The target is UPF0237 protein FPFC_010630 from Fructobacillus, or possibly one domain of it. Its binding site combines a strand, which offers backbone hydrogen bonds, with a largely nonpolar helix face. The binder is a nanobody, numbered sequentially rather than by an antibody scheme.

Target sequence: MIKAVVTVVGQDQTGIVAGIATTLAKHGVNILDMSQTIMSETFTMSMLVALDAADSFDDIYAAVKEEGARLGVTVHVQRQEIFDTMAHI

Starting nanobody: QLQLVESGGGLVQAGGSLRLSCTASGSFEQGGWFRQGPGKEREFVAVIDVKNGQTVYVDSVKGRFTISRDNAKNTLYLQMNSLKSEDTAVYYCAALPSGRPSSSLYWGKGTRVTVSS

Here is the predicted structure of the unmutated complex.
Amino acid sequence: MIKAVVTVVGQDQTGIVAGIATTLAKHGVNILDMSQTIMSETFTMSMLVALDAADSFDDIYAAVKEEGARLGVTVHVQRQEIFDTMAHI
Amino acid sequence: QLQLVESGGGLVQAGGSLRLSCTASGSFEQGGWFRQGPGKEREFVAVIDVKNGQTVYVDSVKGRFTISRDNAKNTLYLQMNSLKSEDTAVYYCAALPSGRPSSSLYWGKGTRVTVSS
Repeated sequence: MIKAVVTVVGQDQTGIVAGIATTLAKHGVNILDMSQTIMSETFTMSMLVALDAADSFDDIYAAVKEEGARLGVTVHVQRQEIFDTMAHI
Repeated sequence: QLQLVESGGGLVQAGGSLRLSCTASGSFEQGGWFRQGPGKEREFVAVIDVKNGQTVYVDSVKGRFTISRDNAKNTLYLQMNSLKSEDTAVYYCAALPSGRPSSSLYWGKGTRVTVSS
């Protein structure tokens, strides 16, 4: 199991969370936690997610980036392999 | 600080139904349900956008569970139908409070659901 952070940045609008969460669910990605920040007009969100180790990270990344483009927001996905090693000390 | 209190858990036979409630101490923008089964990592179940009512479900509960809200009462619900033994878990309510420039999810203490086969 691989943990990753999905980061979303763009103009605040309805449907961003639903769109990204739906895309993640369709690819069997588990959402563990989330946070958001709204600064002026800018929406940012981070989701901690878990992927099956056999899943294609590149396919999931491409899917959420495409959904971000549809929503007019920028999406990044960063693996947290080092975080998983250190998380429970 | 936003407080969340779940209720409605219990023991139920497979195929049965339960309705979970989560009352928040204030308004929230996103509300959701997560669950943690024995020996498993916590998993997402459902989320609702409070303003527009949009919902997202994990595939394993789609068609069986319905998330809803009552904005006047700051309350989330999870109607769970056609329950299966794999639905056995502690169910946690989670929410992002309204009116804050930055927030992580706030979590309830959980309510236990046990589905007997």

All structures and binding outcomes here are computer predictions, not measurements.

At the start, binder Pro101, Ser103 and Leu105 pair their backbones with target Ile38, Gln36 and Met34, respectively. Binder Gln30, Gln54 and Val56 cover the helix, while binder Glu41, Arg42 and Phe44 meet the target around Asn30 to Leu32. Each design is made from, and compared with, the best sequence so far, called the parent sequence.

Q: Does the p.Ser102Pro design lose affinity for the target?

A: Yes, predicted affinity falls sharply. Binder Ser102 rests against target Thr37 and hydrogen-bonds to it, whereas the proline design has no reliable bound structure. Proline removes the hydroxyl and amide hydrogen and restricts the backbone, which this version of the loop may tolerate poorly.

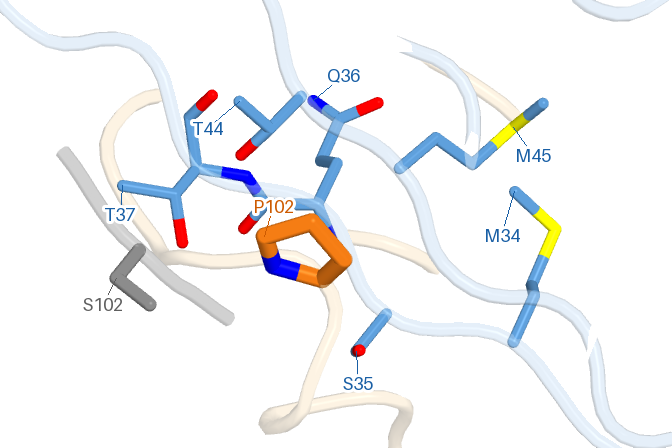
The p.Ser102Pro change is overlaid on the parent pose near target Gln36 and Thr37, with the old side chain gray, the new one orange and target residues blue. Throughout, dashed lines are the polar contacts of just the one model drawn; only those that persist from model to model count as bonds in the text.

Q: Would the design with p.Gln30His and p.Leu105Val be preferred over the parent sequence?

A: No, the parent sequence is predicted to bind far better. Its Gln30 touches target Val17, and its Leu105 lies against target Asp33 and Met34. The new design cannot be placed with confidence. The shorter valine may fall short of that surface, but either change could be responsible.

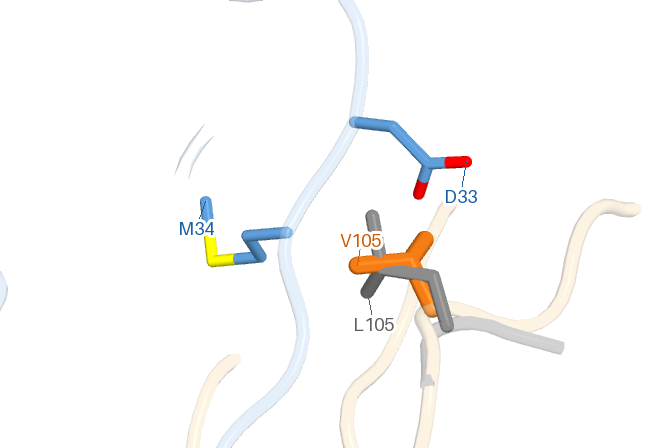
The p.Leu105Val change is shown with target Asp33 and Met34.

Q: Tell me plainly whether p.Ser102Thr with p.Leu105Ile helps or harms binding.

A: It harms predicted binding badly. No dependable complex remains to show the old contacts of binder Ser102 with target Thr37, or binder Leu105 with target Asp33 and Met34. Both replacements look conservative, yet both branch next to the backbone, which might crowd the paired chains.

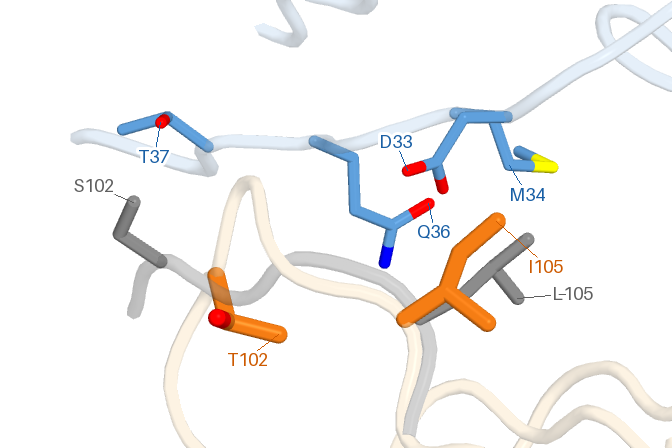
The p.Ser102Thr and p.Leu105Ile changes are overlaid on the parent pose beside target Asp33, Met34, Gln36 and Thr37.

Q: Does p.Val56Asn cost the binder affinity?

A: Yes, the computed loss is large. Binder Val56 sits on target Ala18 and Ala21, and with asparagine the binding arrangement becomes uncertain. These alanine side chains offer no hydrogen-bond partners, so burying a polar amide against them is probably costly.

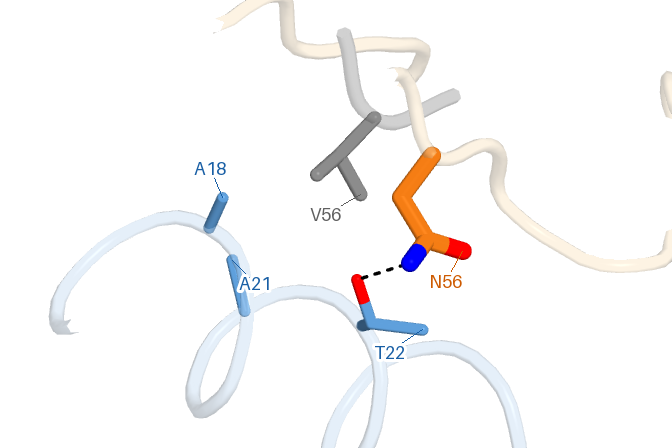
The p.Val56Asn change is shown with target Ala18, Ala21 and Thr22.

Q: Would p.Pro101Gly be preferred over the parent sequence for engaging the target?

A: Yes, it is predicted to bind better, and it becomes the parent sequence. Binder Gly101 keeps the backbone hydrogen bond that proline makes with target Ile38, so the contacts do not explain the gain. Glycine's flexibility may let the loop settle with less strain.

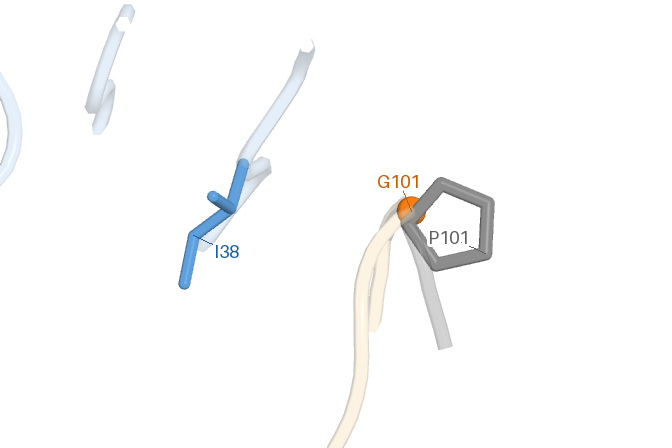
The p.Pro101Gly change is shown beside target Ile38.

Q: Put plainly, does p.Val56Tyr with p.Ser102Pro help or harm?

A: It harms modelled binding severely. In the parent sequence, Val56 fits against target Ala18, Ala21 and Thr22, and Ser102 hydrogen-bonds to target Thr37. The new design yields no trustworthy complex. Tyrosine may be too bulky for the helix face, but the proline alone already damages the starting design, so tyrosine's share is unknown.

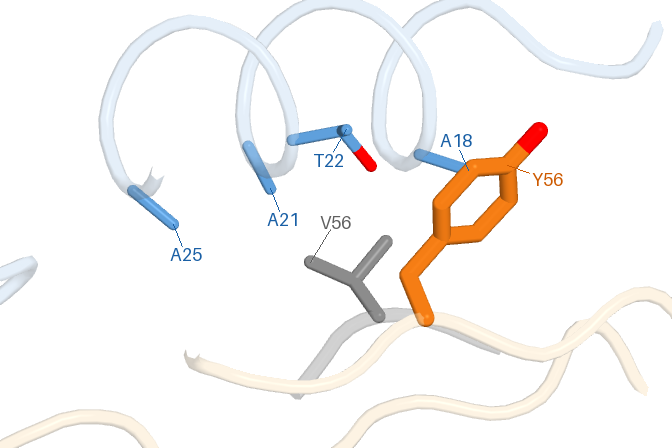
The p.Val56Tyr change is shown with target Ala18, Ala21, Thr22 and Ala25.

Q: Does the p.Ser103Arg design lose affinity for the target?

A: No, it gains predicted affinity and is carried forward. Binder Arg103 retains serine's backbone pairing with target Gln36, while binder Leu96 and Ser102 lose their packing against target Met34 and Thr37, respectively. These contacts leave the gain unexplained, although a long polar side chain may suit the surroundings.

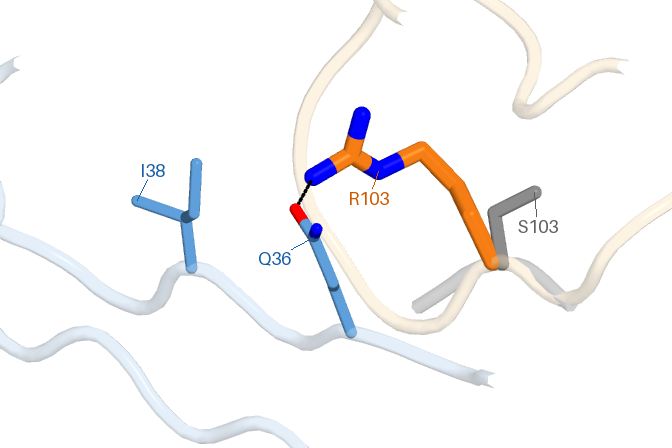
The p.Ser103Arg change is shown with target Gln36 and Ile38.

Q: Would p.Gln30Ser be a better choice than the parent sequence?

A: No, the parent sequence is expected to bind much better. Binder Gln30 leans on target Val17, and the serine design finds no convincing placement. Serine is plausibly too short to cover that nonpolar side chain.

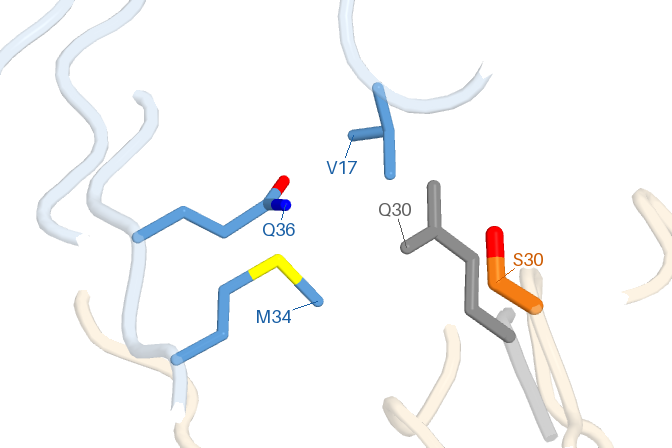
The p.Gln30Ser change is shown with target Val17, Met34 and Gln36.

Q: Tell me plainly whether p.Leu96Phe with p.Leu105Phe helps or harms.

A: It greatly harms predicted binding. Binder Phe96 spreads over target Met34, Ser35 and Gln36, where leucine meets only Gln36. Binder Phe105 keeps its packing and backbone bond with target Met34 but loses Asp33. New hydrogen bonds also link binder Gln30 to target Gln36 and binder Arg103 to target Ser35. Added contacts need not mean a better fit: the rings may sit awkwardly, though neither can be blamed individually.

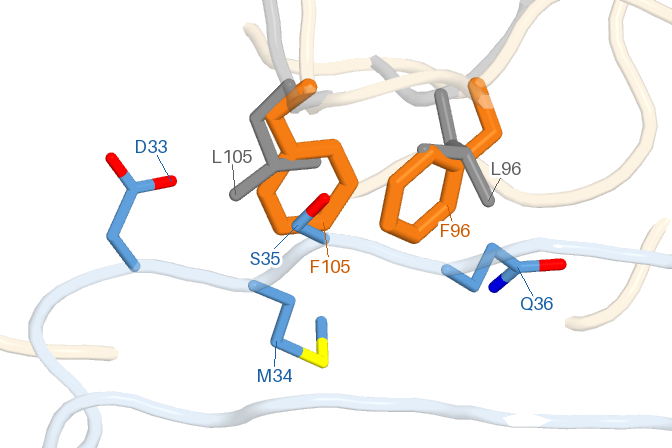
The p.Leu96Phe and p.Leu105Phe changes are shown along target Asp33 to Gln36.

Q: Is affinity lost with p.Leu96Tyr?

A: Yes, a large loss is predicted. Binder Leu96 contacts target Gln36, while the tyrosine design has no well-defined bound position. This single change suggests that a large aromatic side chain fits poorly here.

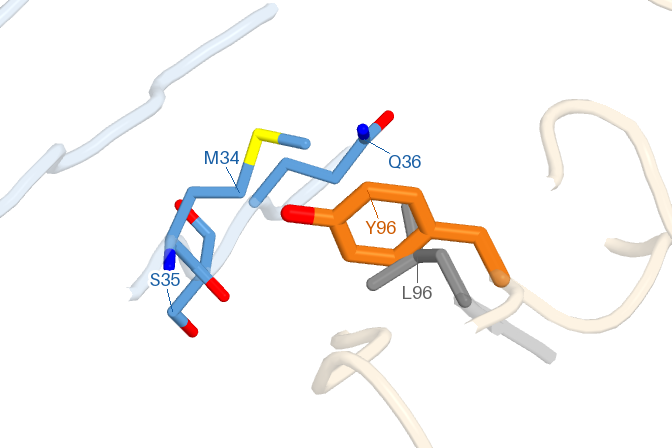
The p.Leu96Tyr change is shown with target Met34, Ser35 and Gln36.

Q: Would the p.Ser104Gln design be preferred over the parent sequence?

A: No, the parent sequence has far better computed binding. Serine and glutamine at this binder position both only graze target Met34 and Ser35, so direct contacts offer no explanation. The small serine may matter for the loop's own shape.

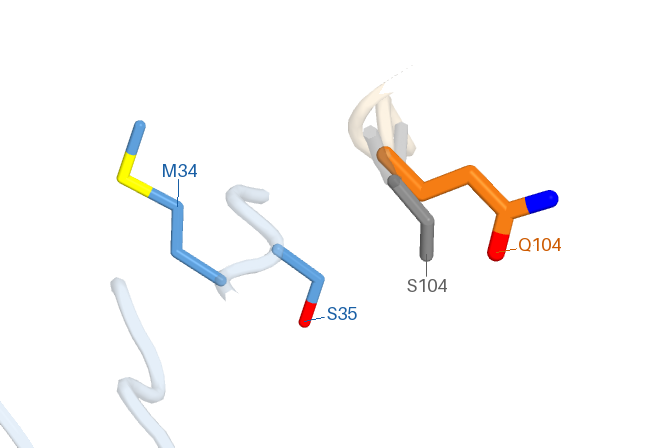
The p.Ser104Gln change is shown near target Met34 and Ser35.

Q: In plain terms, does p.Gln30Lys help or harm binding?

A: It does substantial harm to predicted binding. Binder Gln30 lies against target Val17, but lysine's contacts cannot be read because the complex is too uncertain. Lysine has ample length, so the likelier problem is its charge beside a nonpolar patch.

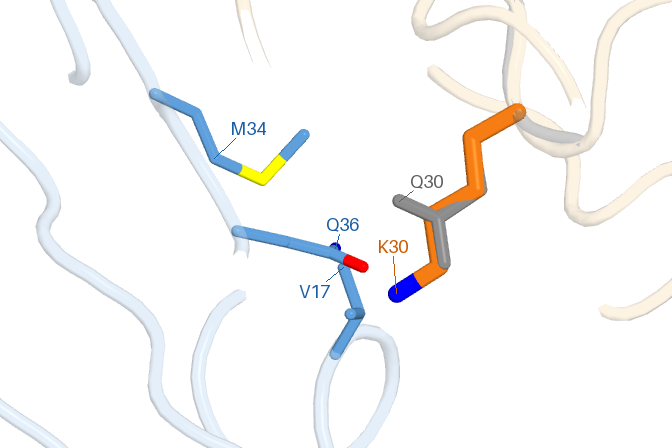
The p.Gln30Lys change is overlaid on the parent pose near target Val17, Met34 and Gln36.

Q: Does the p.Arg103Leu design lose affinity?

A: Yes, modelled affinity drops steeply. Binder Arg103 pairs with the backbone of target Gln36, and the leucine design gives no credible complex. Leucine could in principle make the same bond, so the side chain seems to matter. Since serine and arginine both support the pairing, this position may prefer polar residues.

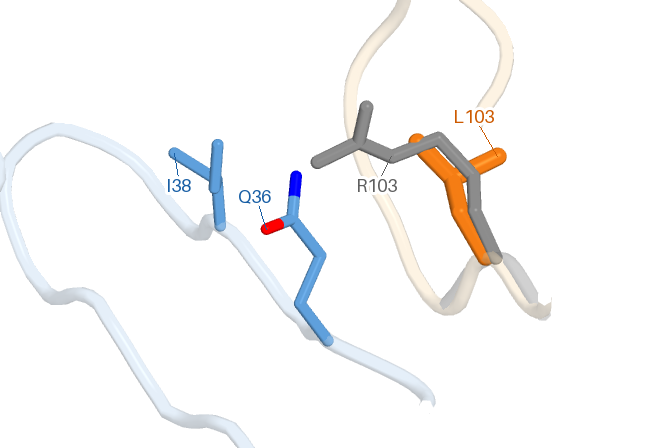
The p.Arg103Leu change is shown with target Gln36 and Ile38.

Q: Would the design with p.Gln30Ile and p.Ser102Pro be preferred over the parent sequence?

A: Yes, it is predicted to bind better, and both changes enter the parent sequence. Binder Ile30 keeps glutamine's contact with target Val17, now as a plausible hydrophobic match. Binder Pro102 rests on target Thr37, which Ser102 by this stage only brushes. The backbone bond with target Ile38 shifts from binder Gly101 to Arg100, which also gains a hydrogen bond to target Thr37.

Proline's effect therefore seems to depend on context. Binder Gly101 and Arg103 may allow a loop shape that accommodates it, or Ile30 may offset its cost. Neither change can take the credit alone.

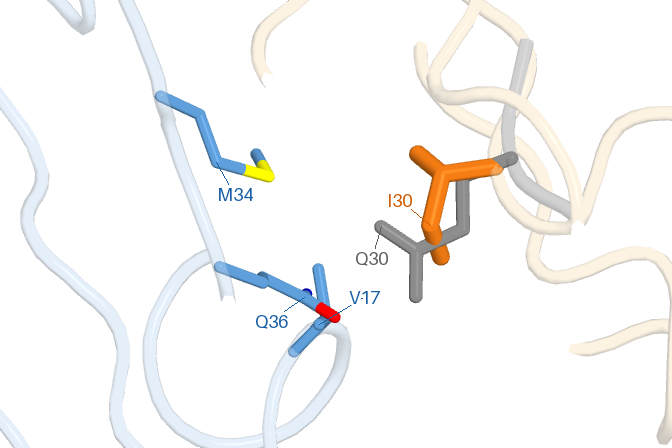
The p.Gln30Ile change is shown with target Val17, Met34 and Gln36.

Q: Tell me plainly whether p.Arg103Ser with p.Leu105Met helps or harms.

A: It harms computed binding by a wide margin. Binder Arg103 now hydrogen-bonds to target Gln36 beyond their backbone pairing, and binder Leu105 still covers target Asp33 and Met34. The altered binder cannot be positioned reliably. Serine may lack arginine's reach and methionine may fit less snugly than leucine, but their effects are not separated.

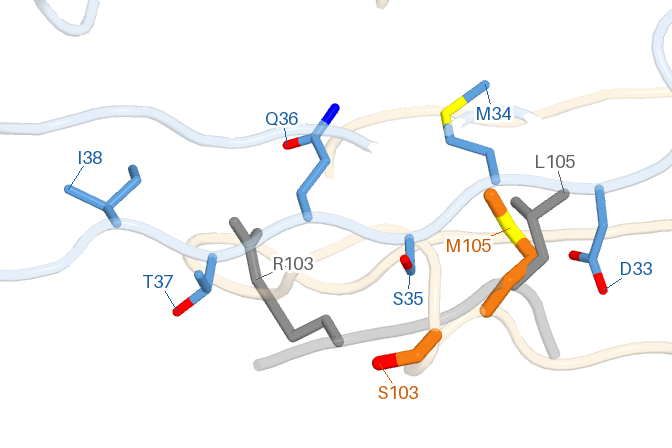
The p.Arg103Ser and p.Leu105Met changes are overlaid on the parent pose along target Asp33 to Ile38.

Q: Does p.Leu105Tyr cost the binder affinity?

A: Yes, expected affinity is far lower. Binder Leu105 combines packing against target Asp33 and Met34 with a backbone bond to Met34, whereas tyrosine leaves the complex unresolved. Its rigid ring may be the wrong shape to let the backbones meet comfortably.

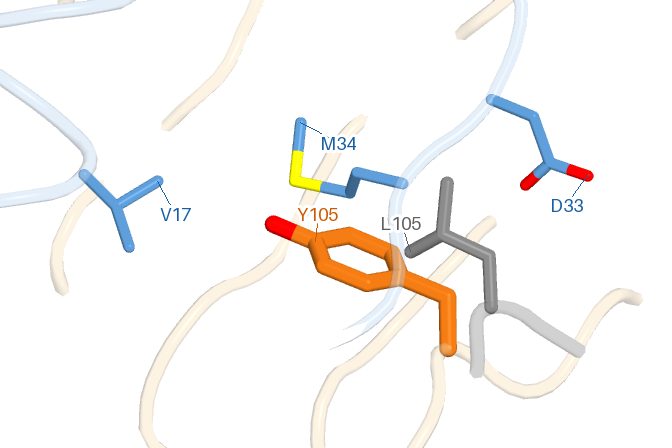
The p.Leu105Tyr change is shown with target Val17, Asp33 and Met34.

The best design overall carries p.Gln30Ile, p.Pro101Gly, p.Ser102Pro and p.Ser103Arg. It has a confidently modelled interface and is predicted to bind far better than the start.

Final nanobody: QLQLVESGGGLVQAGGSLRLSCTASGSFEIGGWFRQGPGKEREFVAVIDVKNGQTVYVDSVKGRFTISRDNAKNTLYLQMNSLKSEDTAVYYCAALPSGRGPRSLYWGKGTRVTVSS

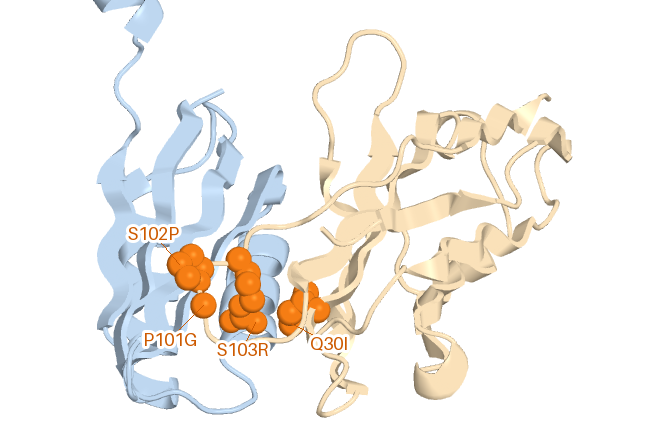
The whole final complex shows the target in pale blue and the binder in pale orange, with side chains that differ from the start as orange spheres.

Against this target, the predictions favor a binder loop that pairs with the strand, joining the backbones of binder Arg100, Arg103 and Leu105 to target Ile38, Gln36 and Met34. Within that loop they favor flexible glycine at 101, long, polar arginine at 103 and small serine at 104. Proline at 102 is favored only in the company of binder Ile30, Gly101 and Arg103. Leucine remains the preferred residue at both 96 and 105.

On the helix, the predictions favor medium-sized nonpolar side chains, with binder Ile30 against target Val17 and binder Val56 against target Ala18, Ala21 and Thr22. Binder Glu41, Arg42, Phe44 and Gln54 also contact the target, but no alternatives are tested there.

The single changes argue against serine or lysine at binder position 30, asparagine at 56, tyrosine at 96 or 105, leucine at 103 and glutamine at 104. The evidence against other aromatic replacements, or branching next to the backbone at 102 and 105, is less certain because it comes only from paired changes.